A binder for the bacterial ribosome maturation factor RimM has to reconcile different kinds of chemistry. The site mixes nonpolar side chains, which favor burial, with charged groups and exposed backbone, which need new partners once water is displaced.

The target sequence was: MAADVSLVLLGIVGAPHGVRGEVRIKTFTGDPLALAGYGPLSDEQGRRFEIAAIRPAKEVVVAQIKGVTSREGAETLNGVKLFVERSRLPEPEDEDEFLQTDLVGCSVIGPDGAILGTIAAVANYGAGDLLDIETPDGRSVLMPFTKAFAPRIDIAGRRIETLPPAGLFEDDDAA

The starting design, a minibinder of 77 residues, was: HPPPMSVAEYYLMIPKIARRFKRLGGPPRVQPLLVRNVSNTEMEIDIRVNIRGRERDYTARLTRLPDGRHRFSVEER

Predicted complex (target, then binder):
Amino acid sequence: MAADVSLVLLGIVGAPHGVRGEVRIKTFTGDPLALAGYGPLSDEQGRRFEIAAIRPAKEVVVAQIKGVTSREGAETLNGVKLFVERSRLPEPEDEDEFLQTDLVGCSVIGPDGAILGTIAAVANYGAGDLLDIETPDGRSVLMPFTKAFAPRIDIAGRRIETLPPAGLFEDDDAA
Amino acid sequence: HPPPMSVAEYYLMIPKIARRFKRLGGPPRVQPLLVRNVSNTEMEIDIRVNIRGRERDYTARLTRLPDGRHRFSVEER
């Protein structure tokens, strides 16, 4: 079996929740609900787990794992450690490395060198820092402040080089 | 065959939700209630939004289109 070089623990499955196969999970991510977006998770033995649904519950999350539909099935997962390959983590930028006031006013540079906008603010809605980018036409676009999306930050040059996720700068459907 | 919804797509939904409700008078308080991976190309988030003390529940939906673009919508529950 090929082993991944580096795995990161994201959570530990606890007791079943209810009778339909949901499990409690103690998470170690800053945004516990992001666990649903990491794709297939694995245990130390290489078993694969997919989160079908997840919701917050006090100090843990409650998750439906695909294929686990009974309390008895859920109980077999109690104590399972859930990992992801490090390469799939959207690592936050190092908050201690950058002052928010230094980021405001920086030009946001896209992958082709185009100016996408200017940092207007840094915001946090509970899932880590978001860069509030004002586009040249006056729109507000929020982008997660991560190394994957903002790989090069040049405070002295007043530029942030970005690789935004596809669709981030597209207009939303009308409300 | 299409790849599963990813954390990048989860993080695409958060700012779209925030922007949708930002215009309704003051900073909204948005509480995610449930994230569902409906399919490899569709993610839903049930949310509770509080604006000036009034709470309403919505479902936000993000769908990855065949060309790689996304469709986003919010519907009151």

The binder's first helix reached from the target surface around D31 and Y38 to that around S140 and L142, while its first strand paired with the target backbone at A52 and I54. Each trial altered the best design so far, called the reference. All structures and changes in binding came from computation, and none was measured.

## Trial 1: L33->G and L34->F

The substitutions L33->G and L34->F were predicted to be highly unfavorable for binding. In the first strand, binder L34 had rested against target I54 and R55, while binder L33 only grazed R55 and P56. The variant could not be placed reliably. Glycine may have loosened the strand, or phenylalanine may have fitted poorly.

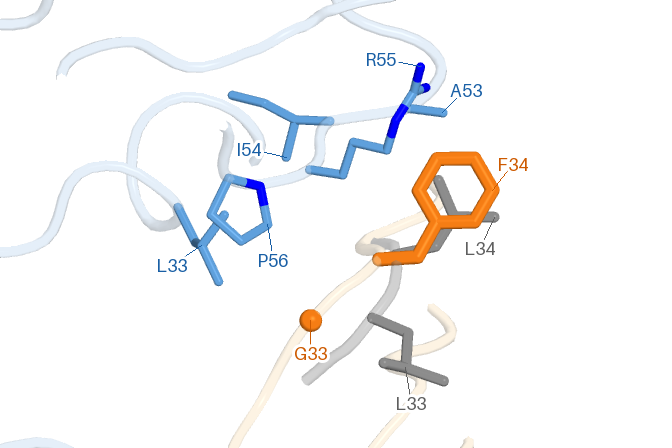
Binder L33->G and L34->F beside target L33, I54, R55 and P56, with old side chains gray, new ones orange and target residues blue. Dashes in these pictures mark polar contacts in a single prediction; the description keeps to bonds found in a majority of the models.

## Trial 2: Y11->W and N37->I

With Y11->W and N37->I, predicted binding came out weaker than for the reference. On the helix, tryptophan replaced glancing contacts with packing against target P90, P144 and F149. On the strand, isoleucine kept the backbone pairing with target A52 but lost asparagine's hydrogen bonds to the backbone of A36 and I51. That polar loss may have outweighed the added packing.

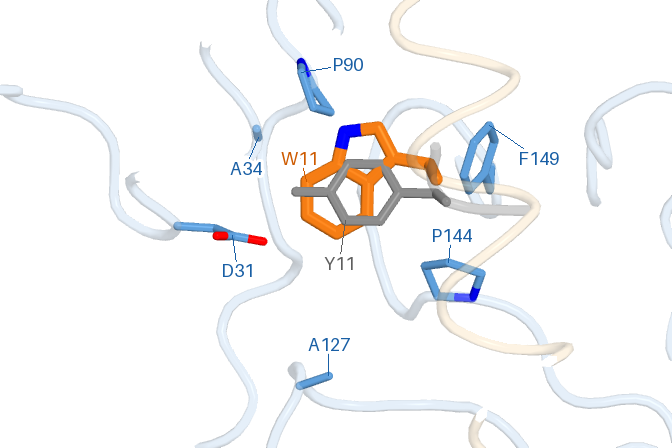
Binder Y11->W with target P90, P144 and F149.

## Trial 3: S6->L and A18->V

The binder bearing S6->L and A18->V was expected to engage the target less tightly than the reference. Loop residue S6 had brushed target G37, and helical A18 had lain against target Y125. Valine suits helices less well than alanine, but without a dependable model of the complex neither substitution could be blamed.

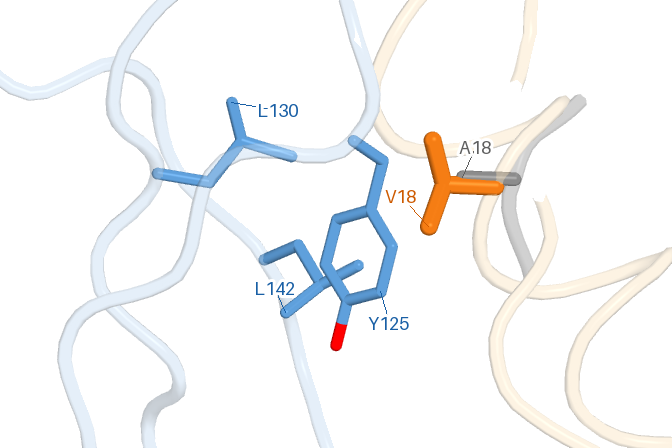
Binder A18->V near target Y125, L130 and L142.

## Trial 4: V7->Y and P32->I

The pair V7->Y and P32->I underperformed the reference in predicted binding. At the start of the helix, tyrosine retained the backbone hydrogen bond to target G37 and the contacts with Y38 and P90, but lost valine's packing against G37. Strand residue I32 met target L33 as proline had. The aromatic ring may have fitted less closely than a branched aliphatic group.

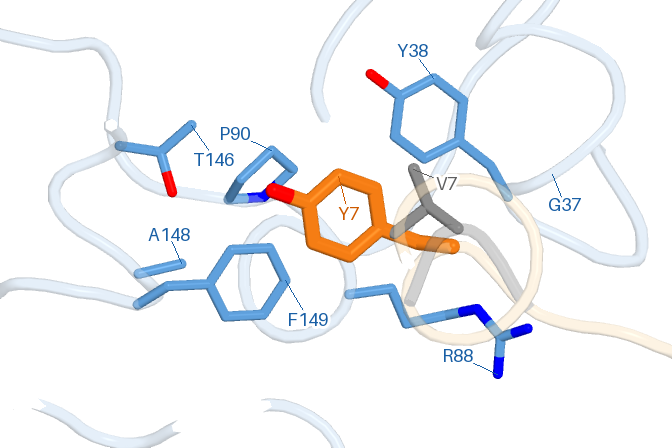
Binder V7->Y beside target G37, Y38, R88 and P90.

## Trial 5: Y10->M

With Y10->M in place, the model suggested that the binder plausibly bound worse. Helical Y10 had hydrogen-bonded to target D31 while covering D31, L33 and A34, and the variant had no trustworthy binding mode. Methionine preserves nonpolar bulk but lacks the ring and hydroxyl, so one or both probably mattered.

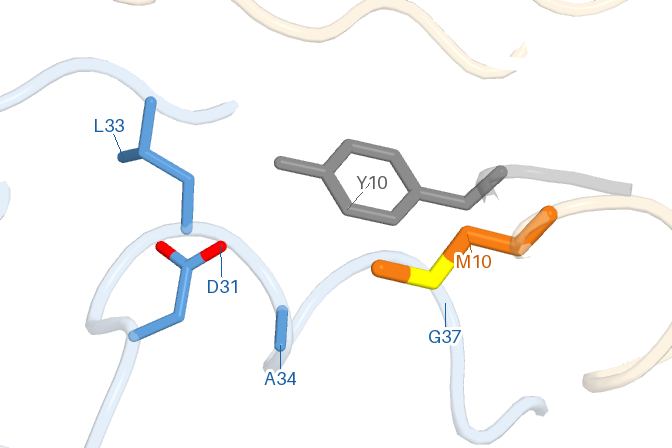
Binder Y10->M with target D31, L33, A34 and G37.

## Trial 6: M5->T and L34->M

The computed effect of M5->T and L34->M, judged against the reference, was neutral. Loop position 5 stayed at the fringe of the interface, near target G37. In the strand, M34 kept leucine's contact with target R55 but not with I54, suggesting that the latter was dispensable. Neither substitution was retained.

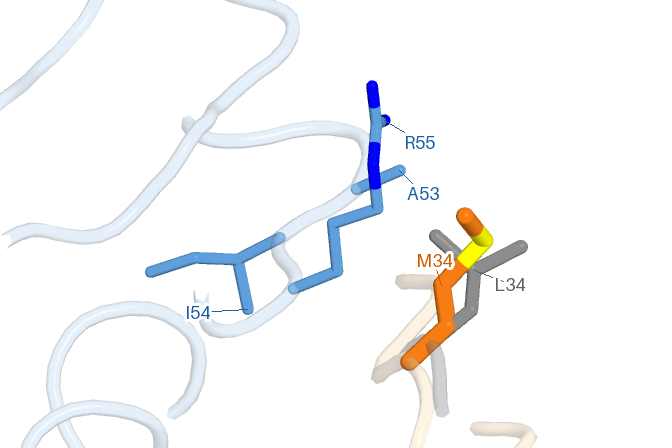
Binder L34->M alongside target A53, I54 and R55.

## Trial 7: R19->Q

The substitution R19->Q was predicted to be neutral for binding and was not adopted. From the helix, glutamine formed a hydrogen bond to the backbone of target S140, as arginine had, and binder Y11 gained contact with target F149. An uncharged amide apparently sufficed in this setting.

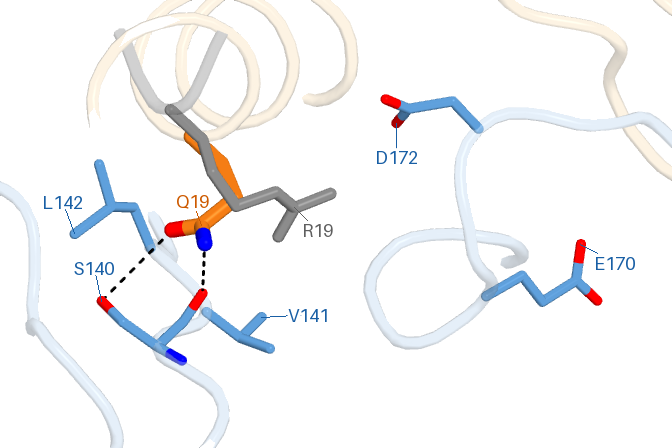
Binder R19->Q near target S140, V141 and L142.

## Trial 8: Y10->W and R36->W

With Y10->W and R36->W, modelled binding came out far weaker than for the reference. Strand residue R36 had only skimmed target A52 and A53, whereas Y10 had been seated on target D31, L33 and A34. No reliable complex emerged. The larger indole may have failed to reproduce tyrosine's fit and hydrogen bond, although W36 could also have contributed.

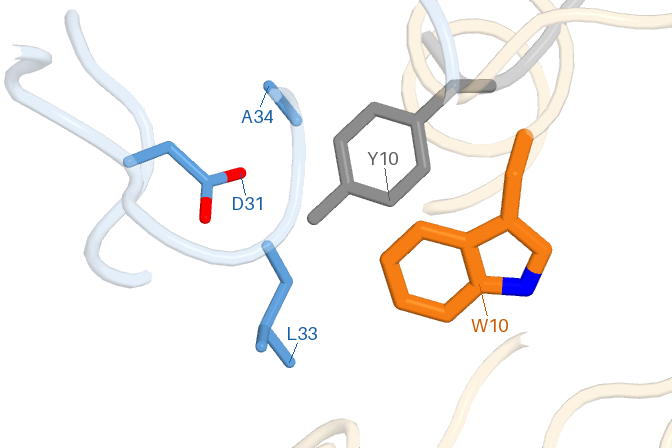
Binder Y10->W, overlaid on the earlier design's pose, with target D31, L33 and A34.

## Trial 9: L12->F and K22->R

The binder bearing L12->F and K22->R was predicted to engage the target about as tightly as the reference. Phenylalanine extended the helix's contact from target L168 to P165 and G167, and arginine preserved lysine's salt bridge with target D132 and hydrogen bond to S140. The wider nonpolar contact brought no evident benefit, and the reference stood.

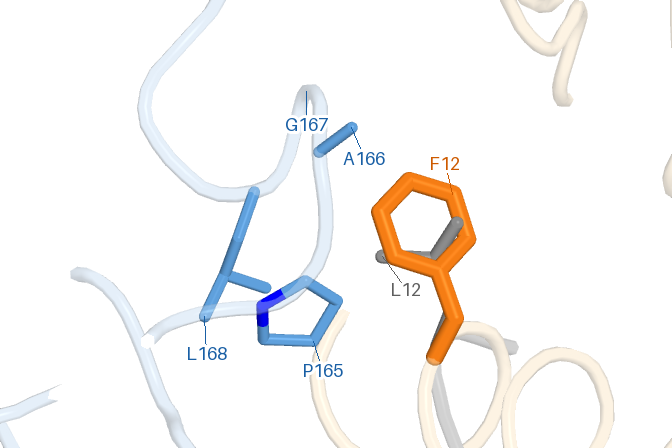
Binder L12->F beside target P165, G167 and L168.

## Trial 10: I14->K

The I14->K variant outperformed the reference in predicted binding. Isoleucine at this helical position had made no persistent contact with the target. Lysine formed a salt bridge with target D31, lay against A127 and hydrogen-bonded to its backbone. Its long, positively charged side chain probably helped by reaching polar partners that isoleucine could not use. This design became the reference.

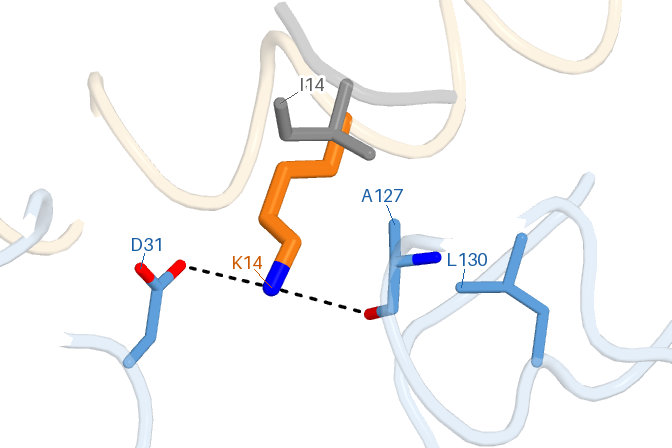
Binder I14->K with target D31, A127 and L130.

## Trial 11: L33->Y and M43->I

With L33->Y and M43->I in place, the prediction pointed to poorer binding. The new tyrosine in the first strand only brushed the target around R55, and position 43, in the second strand, lost its faint contact with target G37. Binder Y10 also stopped packing against target D31 and L33, and binder P32 left target L33. These indirect losses may explain the decline.

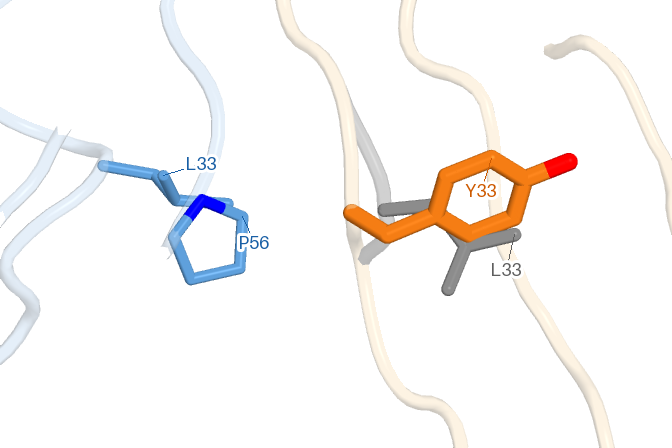
Binder L33->Y near target L33 and P56.

## Trial 12: R19->Q

The effect of R19->Q, now judged against the reference containing K14, was a large reduction in predicted binding. Here binder R19 had sat close to the like charge of target R139. Removing that repulsion might have been expected to help, yet the variant could not be positioned with confidence. The contacts did not explain why a previously neutral substitution fared so differently.

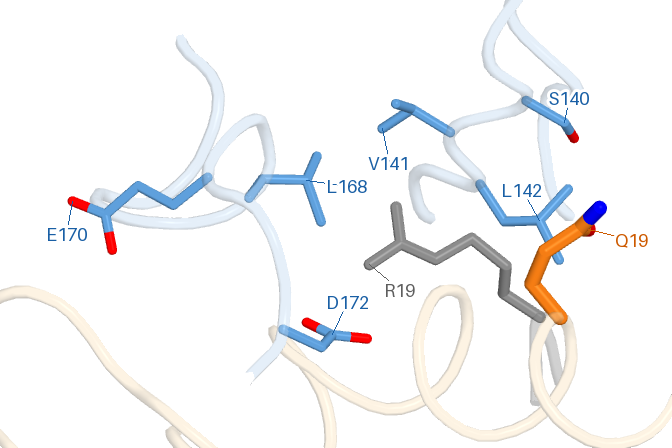
Binder R19->Q, overlaid on the earlier design's pose, near target S140, V141 and L142.

## Trial 13: S6->T and L12->S

Together, S6->T and L12->S were predicted to be favorable for binding. Threonine in the loop touched target G37 as lightly as serine had, while S12 in the helix gave up leucine's packing against target P165 and L168. The contacts therefore offered no reason for the gain, and neither substitution could be credited alone. Both were carried forward with K14.

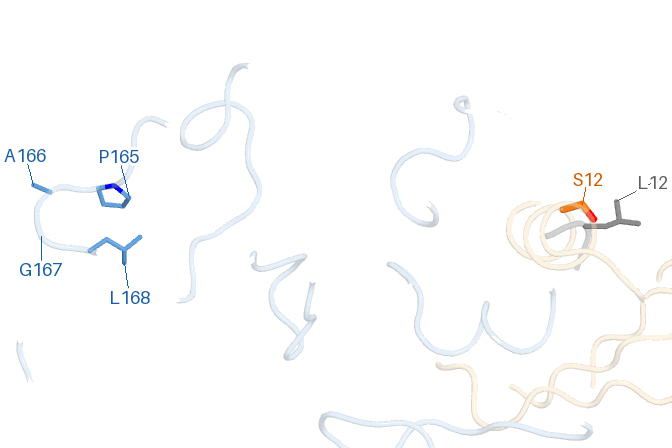
Binder L12->S beside target P165, A166, G167 and L168.

## Trial 14: V35->L

With V35->L, computed binding came out far weaker than for the reference. In the first strand, V35 had nestled among target L33, A36 and I54 while pairing with the backbone of I54. The leucine variant had no convincing placement. Since both residues are nonpolar, shape was the likely cause: leucine is longer, favors strands less, and may have pushed the paired backbones apart.

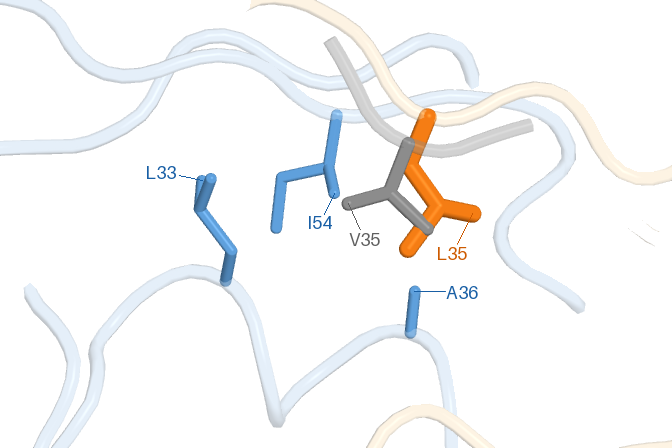
Binder V35->L, overlaid on the earlier design's pose, with target L33, A36 and I54.

## Trial 15: Y10->S and R36->K

The binder bearing Y10->S and R36->K was expected to hold the target less tightly than the reference. Serine touched target G37 but lost tyrosine's hydrogen bond to D31 and its packing on D31, L33 and A34. Binder V7 also lost its backbone hydrogen bond to target G37. K36 remained as peripheral as arginine, which made removal of the tyrosine the likelier cause.

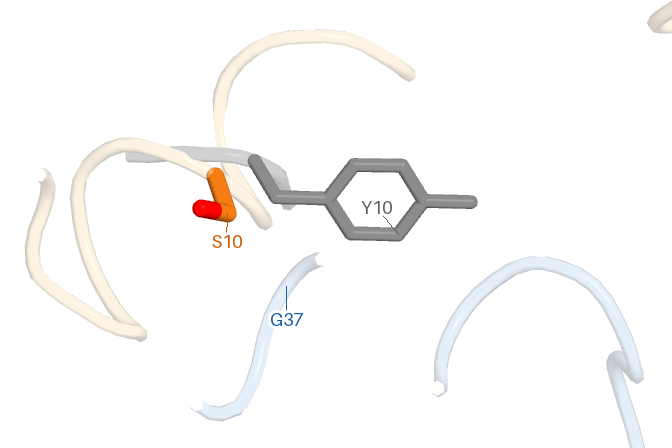
Binder Y10->S near target G37, with the old binder overlaid on the new pose.

## Trial 16: V7->I and R19->Q

The combination of V7->I and R19->Q surpassed the reference in predicted binding. Isoleucine kept valine's backbone hydrogen bond to target G37 and its contacts with Y38 and P90, and added packing against A34 and G37. Further along the helix, Q19 bonded to the backbone of target S140, whereas R19 in this reference had lacked a steady partner.

The binder also shifted, bringing its P4 onto target P40 and drawing its L34 off target I54. Fuller packing and the restored hydrogen bond may both have helped, and the pair entered the reference.

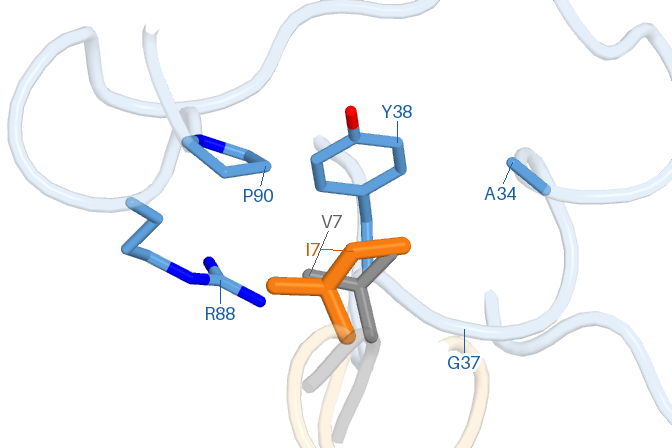
Binder V7->I with target A34, G37, Y38 and P90, the old binder overlaid on the new pose.

## Trial 17: K16->L

With K16->L in place, the binder was modelled as plausibly binding about the same. Helical K16 had grazed target G167 and L168, whereas leucine settled against P165 and L168 as the binder shifted. Added nonpolar contact with this target loop again gave no apparent advantage, and the substitution was not kept.

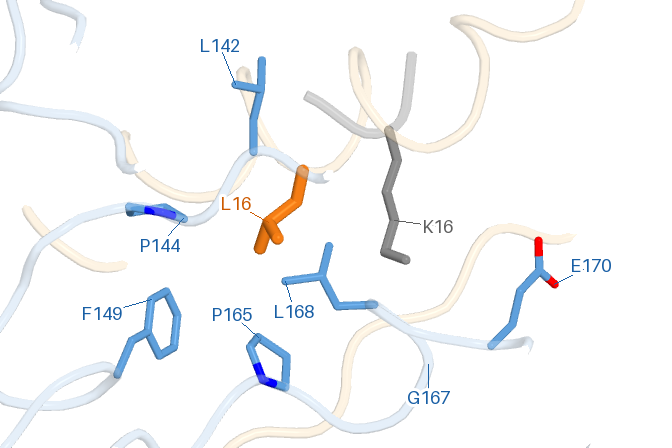
Binder K16->L near target F149, P165, G167 and L168.

## What the predictions favored

The best design came from trial 16 and carried S6->T, V7->I, L12->S, I14->K and R19->Q. Its predicted binding was far better than that of the starting design, and its interface was modelled with confidence.

Its sequence was: HPPPMTIAEYYSMKPKIAQRFKRLGGPPRVQPLLVRNVSNTEMEIDIRVNIRGRERDYTARLTRLPDGRHRFSVEER

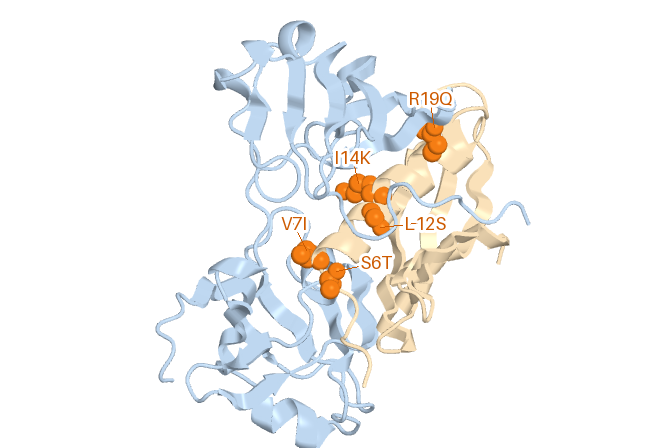
The final complex, with the target pale blue, the binder pale orange and side chains that differ from the start as orange spheres.

On the binder's helix, the predictions favored a branched aliphatic residue at position 7 against target Y38 and P90, tyrosine at 10 over target D31, L33 and A34, and lysine at 14 to pair with D31. Binder Y11 and P15 added packing against target P90 and L142, respectively. Glutamine at 19 could reach the backbone of target S140, but its value depended on the surrounding sequence.

On the binder's strand, they favored compact valine at 35 among target L33, A36 and I54, supported by binder P32. Less certainly, they favored asparagine at 37 to satisfy the target backbone at A36 and I51. They argued against replacing binder Y10, lengthening V35 or combining glycine at 33 with phenylalanine at 34, and they gave no clear reward for more hydrophobic bulk against target P165 and L168.